# Tuning an antibody against a bacterial mutase

The starting design is an antibody Fv that lies across a mostly helical face of 4-carboxymethyl-4-methylbutenolide mutase from Pseudomonas reinekei. Every structure here is modeled, and every statement about binding is a prediction from those models rather than a measurement.

Target: MIRILYLLVKPESMSHEQFRKECVVHFQMSAGMPGLHKYEVRLVAGNPTDTHVPYLDVGRIDAIGECWFASEEQYQVYMESDIRKAWFEHGKYFIGQLKPFVTEELV

Starting design: VH: QVQLVQSGAEVKKPGSSVKVSCKASGGSYDIYYVHWVRQAPGQGLEWMGEILPPYGTTDYNQRFKGRVTITADESTSTAYMELSSLRSEDTAVYYCARKDYSDEKKYKVIWGQGTLVTVSS VL: DIVMTQTPLSLSVTPGQPASISCRSSQSLLFLFDDQLLHWYLQKPGQSPQLLIYEASNRYSGVPDRFSGSGSGTDFTLKISRVEAEDVGVYYCMQDLQFPYTFGQGTKLEIK

Predicted starting complex, target first:
């Protein structure tokens, strides 16, 4: 299973309310997406403060998204899909900044 | 094959509004975007904004923000662009263009015939 | 805004000869891993624009193979290997990487 994690920052001109609405639209568009096994998005509700842990300062993050792919072959199906391009075009509306992480399962 | 038919030419006075329609006929796609592009006489192409009609998401060229409203009516397969507070500089041909996405029917881009809007006293 | 600069702005070509149009963007048009979000349109006299080349190098359906696109990043080229009479019009490059989407100034192609 290939998993890509995304940190999302909304555009400065977009309200949090509109950002949440567009996150839901983005999720709805993911239904039946070629090659995509699963998509999730979570809003960042807050940042815990604990004096026992040095925190990484990354600035404000508004949401965390995640894509699952069953195999490299399915990832290539997804990458070559015109439907995926429509999905990324929607991302331009509500994602001001994006940081992807390709992850490796350890446990 | 999708075809786009726009509303007819209009002559408007400065300060008024115009609303141009763009009706799609023919095929149906699950995901599509409708763009609006204008062209002043003897000038190049200028992107005004777009809408994702199934969901209503819009974005506008900041140059026009506050004067441009793009809407869609899925029941009639029609998109609309309304430009308010018209100036003589808004005299142009206004085009709609549709980008359709489908794994069965490769990427398609279709343009309407254009609508001339003339703003004069 | 991403500025799109075309050269030349006007081109007069003898039928059967090649033509080449350059487009330069003010920033890279590479989207994510491999998509070059640069497109070429032709507007024939009295007509709406029509797509010729999408994503820098892909010919749109029905476009003759004498048209080709190349380039990446900030520098892109449209080539016509053998110009024909029906190729007259204004050629535009266009980017859809970043709002607002922008076009080049256009290149008018004429037959001499």
């Amino acid at each position: 299973m290939i998993r890509i994690l995304y940190l999302l920052v909304k555009p400065e001109s977009m309200s949090h309310e509109q950002f949440r609405k567009e996150c839901v639209v983005h999720f709805q568009m993911s239904a039946g997406m070629p090659g995509l096994h699963k998509y999730e998005v979570r809003l960042v509700a807050g940042n815990p403060t604990d004096t026992h842990v040095p925190y990484l300062d990354v600035g404000r993050i508004d949401a965390i998204g995640e894509c699952w792919f069953a195999s490299e072959e399915q990832y290539q199906v997804y990458m070559e899909s015109d439907i995926r391009k429509a999905w990324f075009e929607h991302g331009k509306y509500f994602i001001g900044q994006l940081k992807p992480f390709v992850t490796e399962e350890l446990v | 094959q999708v075809q786009l038919v726009q509303s007819g030419a209009e002559v408007k006075k400065p300060g008024s509004s115009v609303k141009v329609s763009c009706k799609a006929s023919g095929g149906s796609y699950d995901i599509y975007y409708v763009h609006w592009v204008r062209q002043a006489p003897g000038q190049g192409l200028e992107w005004m904004g777009e809408i994702l009609p199934p969901y209503g998401t819009t974005d506008y060229n900041q140059r026009f923000k506050g004067r441009v409203t793009i809407t869609a009516d899925e029941s009639t397969s029609t998109a609309y662009m309304e430009l308010s507070s018209l100036r003589s500089e808004d005299t142009a041909v206004y085009y709609c263009a549709r980008k359709d996405y489908s794994d069965e029917k490769k990427y398609k881009v279709i343009w309407g015939q254009g609508t001339l809007v003339t703003v004069s006293s | 805004d991403i500025v799109m600069t075309q050269t030349p702005l006007s081109l007069s070509v003898t039928p059967g000869q090649p033509a080449s149009i350059s487009c330069r963007s003010s920033q890279s048009l590479l989207f994510l891993f491999d998509d070059q979000l640069l497109h070429w349109y032709l507007q024939k006299p009295g007509q709406s624009p029509q797509l010729l080349i999408y994503e820098a190098s892909n010919r749109y359906s029905g476009v003759p193979d004498r048209f080709s696109g190349s380039g990446s990043g900030t520098d892109f080229t449209l080539k016509i290997s053998r110009v024909e009479a029906e190729d007259v019009g204004v050629y535009y490059c266009m980017q859809d990487l970043q709002f607002p989407y922008t076009f080049g100034q256009g290149t008018k192609l004429e037959i001499k």

Numbering runs sequentially along each chain. The heavy chain covers target Glu22, Val25 and Met29, along with the helix from Asp82 to Tyr93. The light chain rests against target Phe88 and Lys92 and forms salt bridges with Arg84 and Lys85.

## Heavy T57L/S102A

Heavy Thr57 hydrogen-bonds to target Glu22 and touches Tyr93, while heavy Ser102 grazes target Asp82 and Ile83. What happens without their hydroxyls?

Predicted affinity probably falls, so the starting design remains the running best. Leucine keeps both neighbors and gains a backbone bond to target Tyr93, which may not repay the lost bond to Glu22.

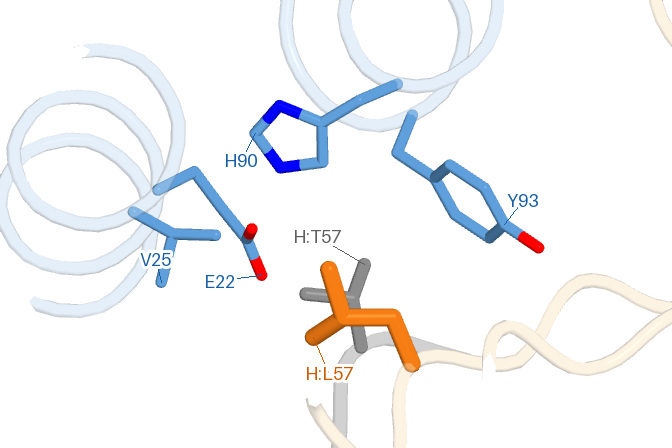
Heavy T57L, with the old side chain gray, the new one orange, and target Glu22, Val25, His90 and Tyr93 blue. Only one of the repeated predictions is pictured each time, with dashes for its possible hydrogen bonds; the discussion ignores those that don't recur across predictions.

## Heavy Y55F/Y101F

Heavy Tyr55 covers target Val25 and Met29. Heavy Tyr101 lies along target Asp82, Lys85 and Ala86 and hydrogen-bonds to Glu89. Can phenylalanines stand in?

Predicted affinity falls sharply, and no reliable pose emerges. At least one hydroxyl seems to matter, though the pair cannot tell us which.

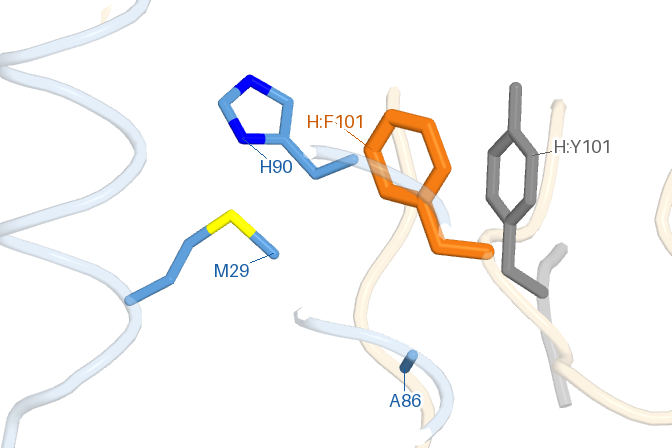
Heavy Y101F with target Met29, Ala86 and His90, the old binder overlaid on the new pose.

## Heavy L52Y/light D96Y

Heavy Leu52 sits against target Met29 and His90, and the backbone of light Asp96 bonds to target Lys92. How do two tyrosines fare?

Predicted affinity drops steeply, leaving the antibody's placement uncertain. Crowding is plausible, but there are no dependable contacts to show it.

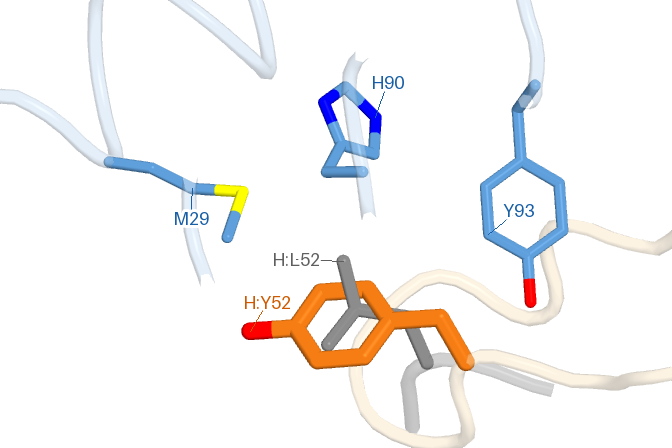
Heavy L52Y with target Met29, His90 and Tyr93.

## Heavy T57V/T58L

Heavy Thr57 contacts target Glu22 and Tyr93, while heavy Thr58 only brushes the latter. What if both become nonpolar?

Predicted affinity holds about level, and the mutant is not kept. Valine loses steady contact, but leucine meets target Tyr93 through packing and a backbone hydrogen bond. Gains and losses may cancel.

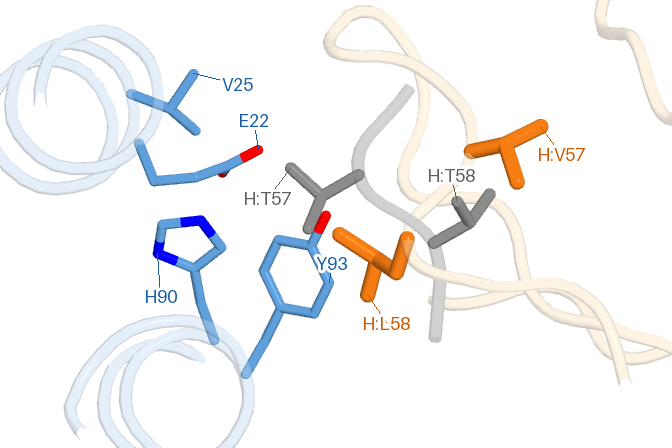
Heavy T57V/T58L with target Glu22, Val25, His90 and Tyr93.

## Heavy L52V/light L97D

Heavy Leu52 reaches target Met29 and His90, whereas light Leu97 hardly meets target Lys92. What comes of shortening one and making the other acidic?

Predicted affinity falls. Valine touches target Tyr93 instead of Met29 and His90, and the aspartate stays peripheral. Leucine's reach at heavy position 52 may be what is missing.

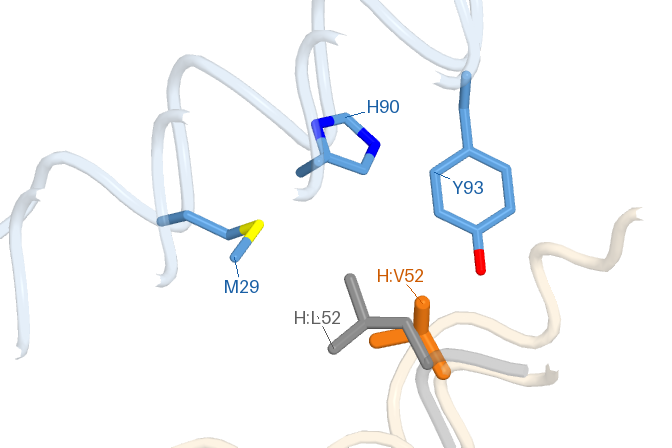
Heavy L52V with target Met29, His90 and Tyr93.

## Light E55Y

Light Glu55 forms a salt bridge with target Lys85. Would an aromatic ring suit this spot?

This single substitution brings a large fall in predicted affinity, with no trustworthy pose. Tyrosine is neutral and bulkier, so the lost charge pair is a likely cause, perhaps compounded by poor fit.

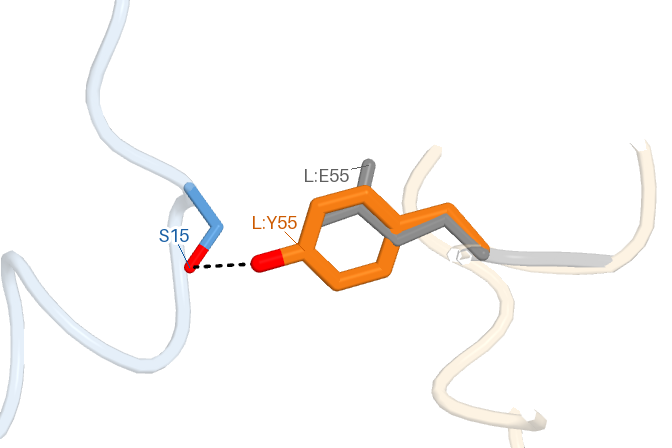
Light E55Y with target Ser15, the old binder overlaid on the new pose.

## Heavy D103F/light F99Y

Heavy Asp103 skims target Pro34 and Ile83, and light Phe99 leans on target Lys92 and Tyr93. What do an added ring and an added hydroxyl bring?

Predicted affinity plunges, and the complex has no convincing arrangement. The contacts cannot say which substitution is responsible.

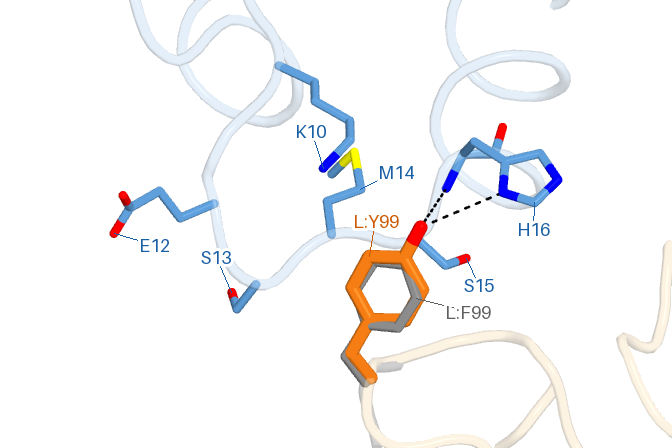
Light F99Y with target Lys10, Glu12, Ser13, Met14, Ser15 and His16, the old binder overlaid on the new pose.

## Heavy T57R/light L32F

Heavy Thr57 bonds to acidic target Glu22, while light Leu32 touches target Phe88 and Leu98. How do a positive charge and a larger hydrophobe do?

Predicted affinity falls. Arginine does form a salt bridge with target Glu22, but phenylalanine trades target Phe88 for Pro100, and light Asp35 loses its bridge to target Arg84. Disturbing that light-chain loop may outweigh the new pairing.

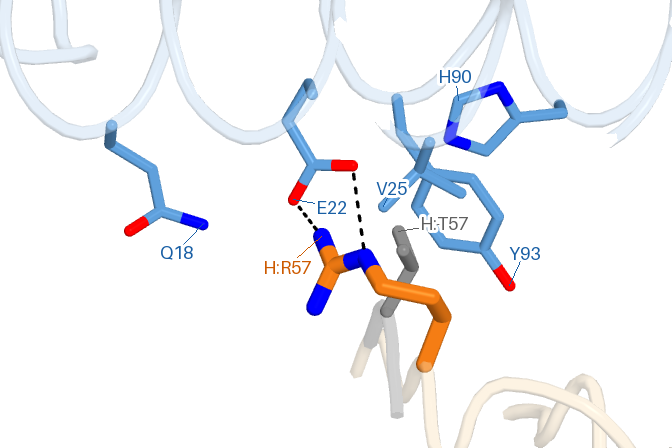
Heavy T57R with target Gln18, Glu22, Val25, His90 and Tyr93.

## Heavy T58S

Heavy Thr58 makes only glancing contact with target Tyr93. Does its methyl group matter?

Predicted affinity is essentially unchanged, and the starting design is still the running best. Serine is just as marginal, suggesting the methyl contributes little.

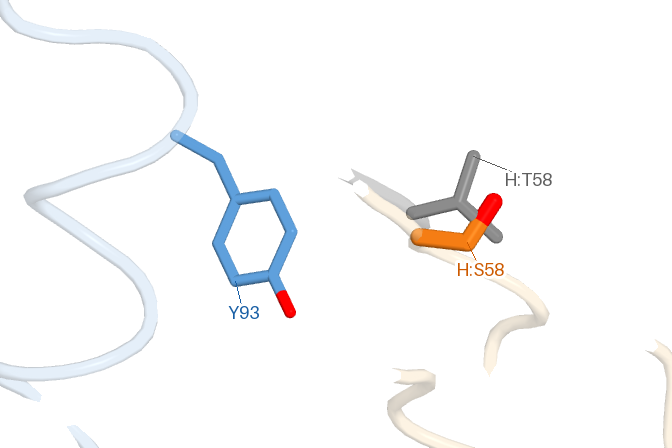
Heavy T58S with target Tyr93.

## Heavy Y33R

Heavy Tyr33 nestles among target Ala86, Glu89 and Tyr93, hydrogen-bonding to the backbone of Ala86 and His90. Could arginine serve beside that glutamate?

Predicted affinity falls a long way, and the pose becomes unreliable. A complementary charge apparently cannot replace the ring's shape and hydrogen bonds.

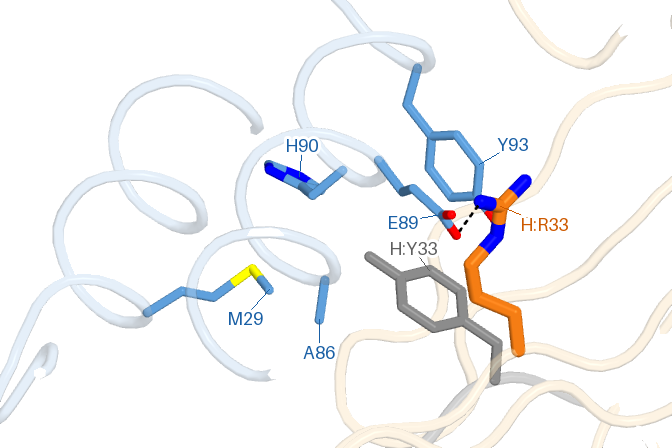
Heavy Y33R with target Met29, Ala86, Glu89, His90 and Tyr93.

## Heavy E50H

Heavy Glu50 touches and hydrogen-bonds to target Tyr93, and sits near the like charge of target Glu89. What does histidine change?

Predicted affinity rises, making this mutant the running best. Histidine gives up the Tyr93 contacts and only grazes target Glu89, which gains a hydrogen bond from light Tyr101. Relieving repulsion between two carboxylates seems worth more than the lost contacts.

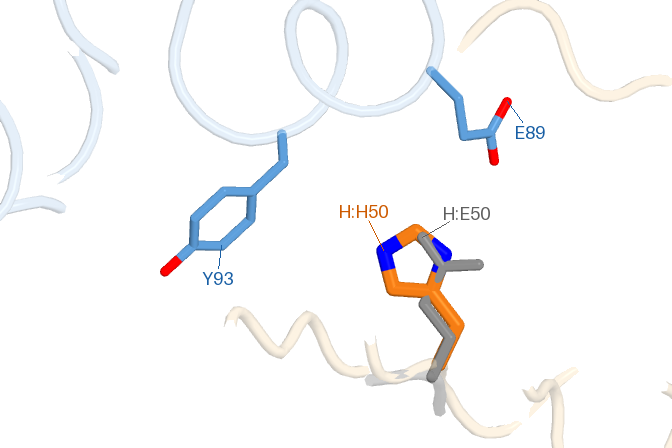
Heavy E50H with target Glu89 and Tyr93.

## Heavy D59M/light D35E

Heavy Asp59 rests on target Tyr93, and light Asp35 pairs with target Arg84. What do longer side chains do here?

Predicted affinity rises sharply, and both join E50H in the running best. Each keeps its partner, while heavy Tyr55 adds contact with target Gln28. Methionine probably suits an aromatic neighbor better than a carboxylate does, and glutamate may reach the arginine more comfortably. Their separate contributions are unknown.

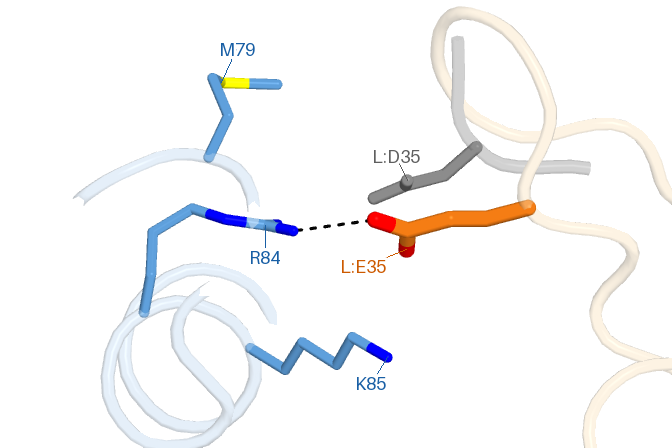
Light D35E with target Met79, Arg84 and Lys85.

## Heavy K105R/light L32Y

Heavy Lys105 has no lasting target contact, and light Leu32 now touches just target Phe88. How do arginine and tyrosine compare?

Predicted affinity rises, so both are carried forward. Arginine still has no steady partner, and tyrosine stays on target Phe88. Nearby, light Phe31 gains target Lys92 and light Phe33 gains target Tyr78. A better-seated loop could explain the rise, though neither substitution is tested alone.

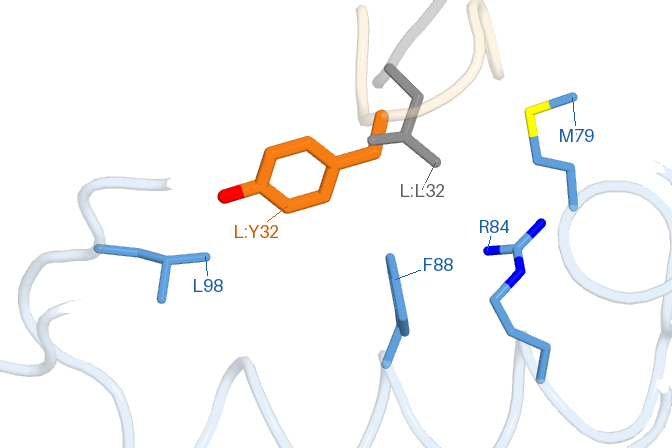
Light L32Y with target Met79, Arg84, Phe88 and Leu98.

## Heavy Y33F/Y101F

Heavy Tyr33 still bonds to the target backbone at Ala86 and His90, and heavy Tyr101 lies on target Asp82, Lys85 and Ala86. Are the rings alone enough?

Predicted affinity falls steeply. Both rings keep their packing partners, but the hydrogen bonds from heavy position 33 vanish, as does one from heavy Ser102 to target Asp82. Those losses are a likely cause, although Y101F also appeared in an earlier steep fall and may share the blame.

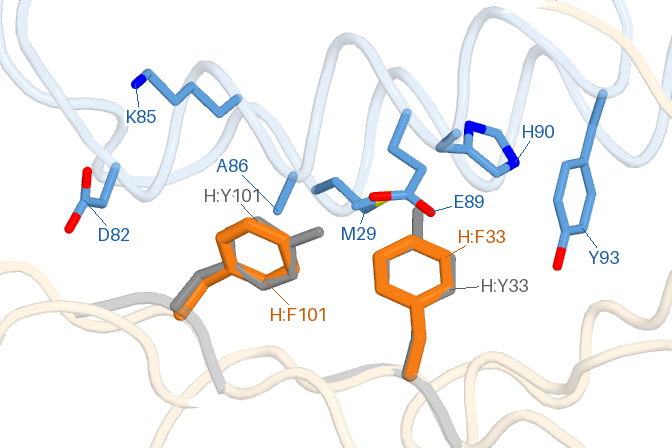
Heavy Y33F/Y101F with target Met29, Asp82, Lys85, Ala86, Glu89, His90 and Tyr93.

## Heavy Y55I/D100R

Heavy Tyr55 spans target Val25, Gln28 and Met29, while heavy Asp100 just reaches target Asp82. What follows from a branched hydrophobe and a reversed charge?

The result is a large fall in predicted affinity. Isoleucine loses target Gln28, arginine finds no stable partner, and hydrogen bonds to target Glu22 and Asp82 disappear elsewhere. The substitutions may unsettle their neighbors in both loops.

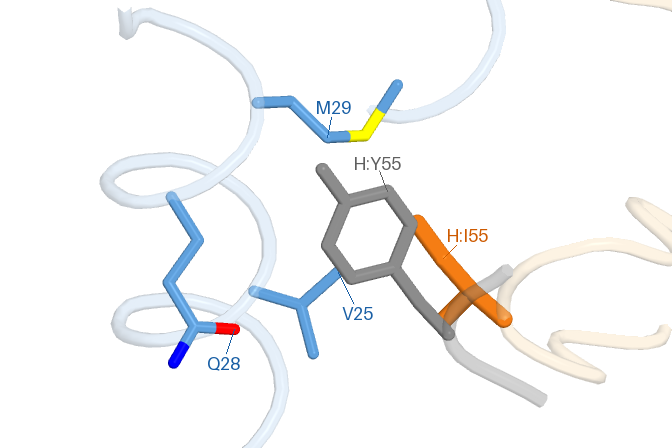
Heavy Y55I with target Val25, Gln28 and Met29.

## The final design and what the target wants

The overall best carries heavy E50H/D59M/K105R and light L32Y/D35E. Its predicted affinity is far above that of the starting design, and its interface is modeled with confidence.

Final design: VH: QVQLVQSGAEVKKPGSSVKVSCKASGGSYDIYYVHWVRQAPGQGLEWMGHILPPYGTTMYNQRFKGRVTITADESTSTAYMELSSLRSEDTAVYYCARKDYSDERKYKVIWGQGTLVTVSS VL: DIVMTQTPLSLSVTPGQPASISCRSSQSLLFYFDEQLLHWYLQKPGQSPQLLIYEASNRYSGVPDRFSGSGSGTDFTLKISRVEAEDVGVYYCMQDLQFPYTFGQGTKLEIK

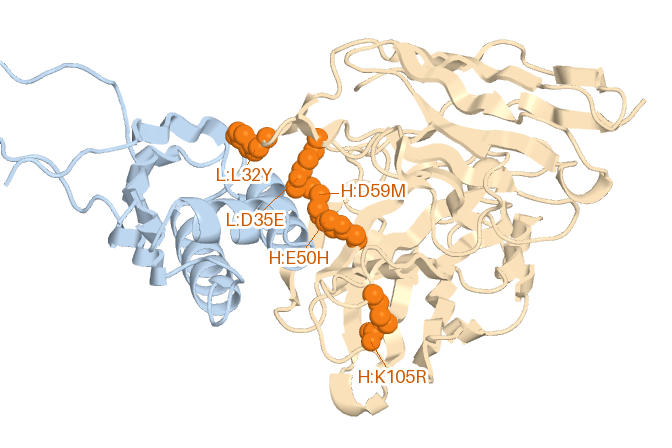
The final complex, with the target pale blue, the binder pale orange and the side chains that differ from the start as orange spheres.

The predictions favor tyrosines at heavy positions 33 and 101, against the target helix around Ala86, and at heavy 55, over target Val25, Gln28 and Met29. Leucine at heavy 52 also covers Met29, and threonine at heavy 57 bonds to target Glu22. Target Tyr93 appears to prefer nonpolar company from heavy Met59 and light Phe99, while aromatics at light 31 to 33 gather around target Phe88.

For charge, the models favor glutamates at light 35 and 55, facing target Arg84 and Lys85, and histidine over an acid at heavy 50, near target Glu89. They argue against stripping hydroxyls from the heavy-chain tyrosines in pairs, resizing heavy Leu52, breaking the light-chain salt bridges, or adding arginine simply because a target acid lies nearby.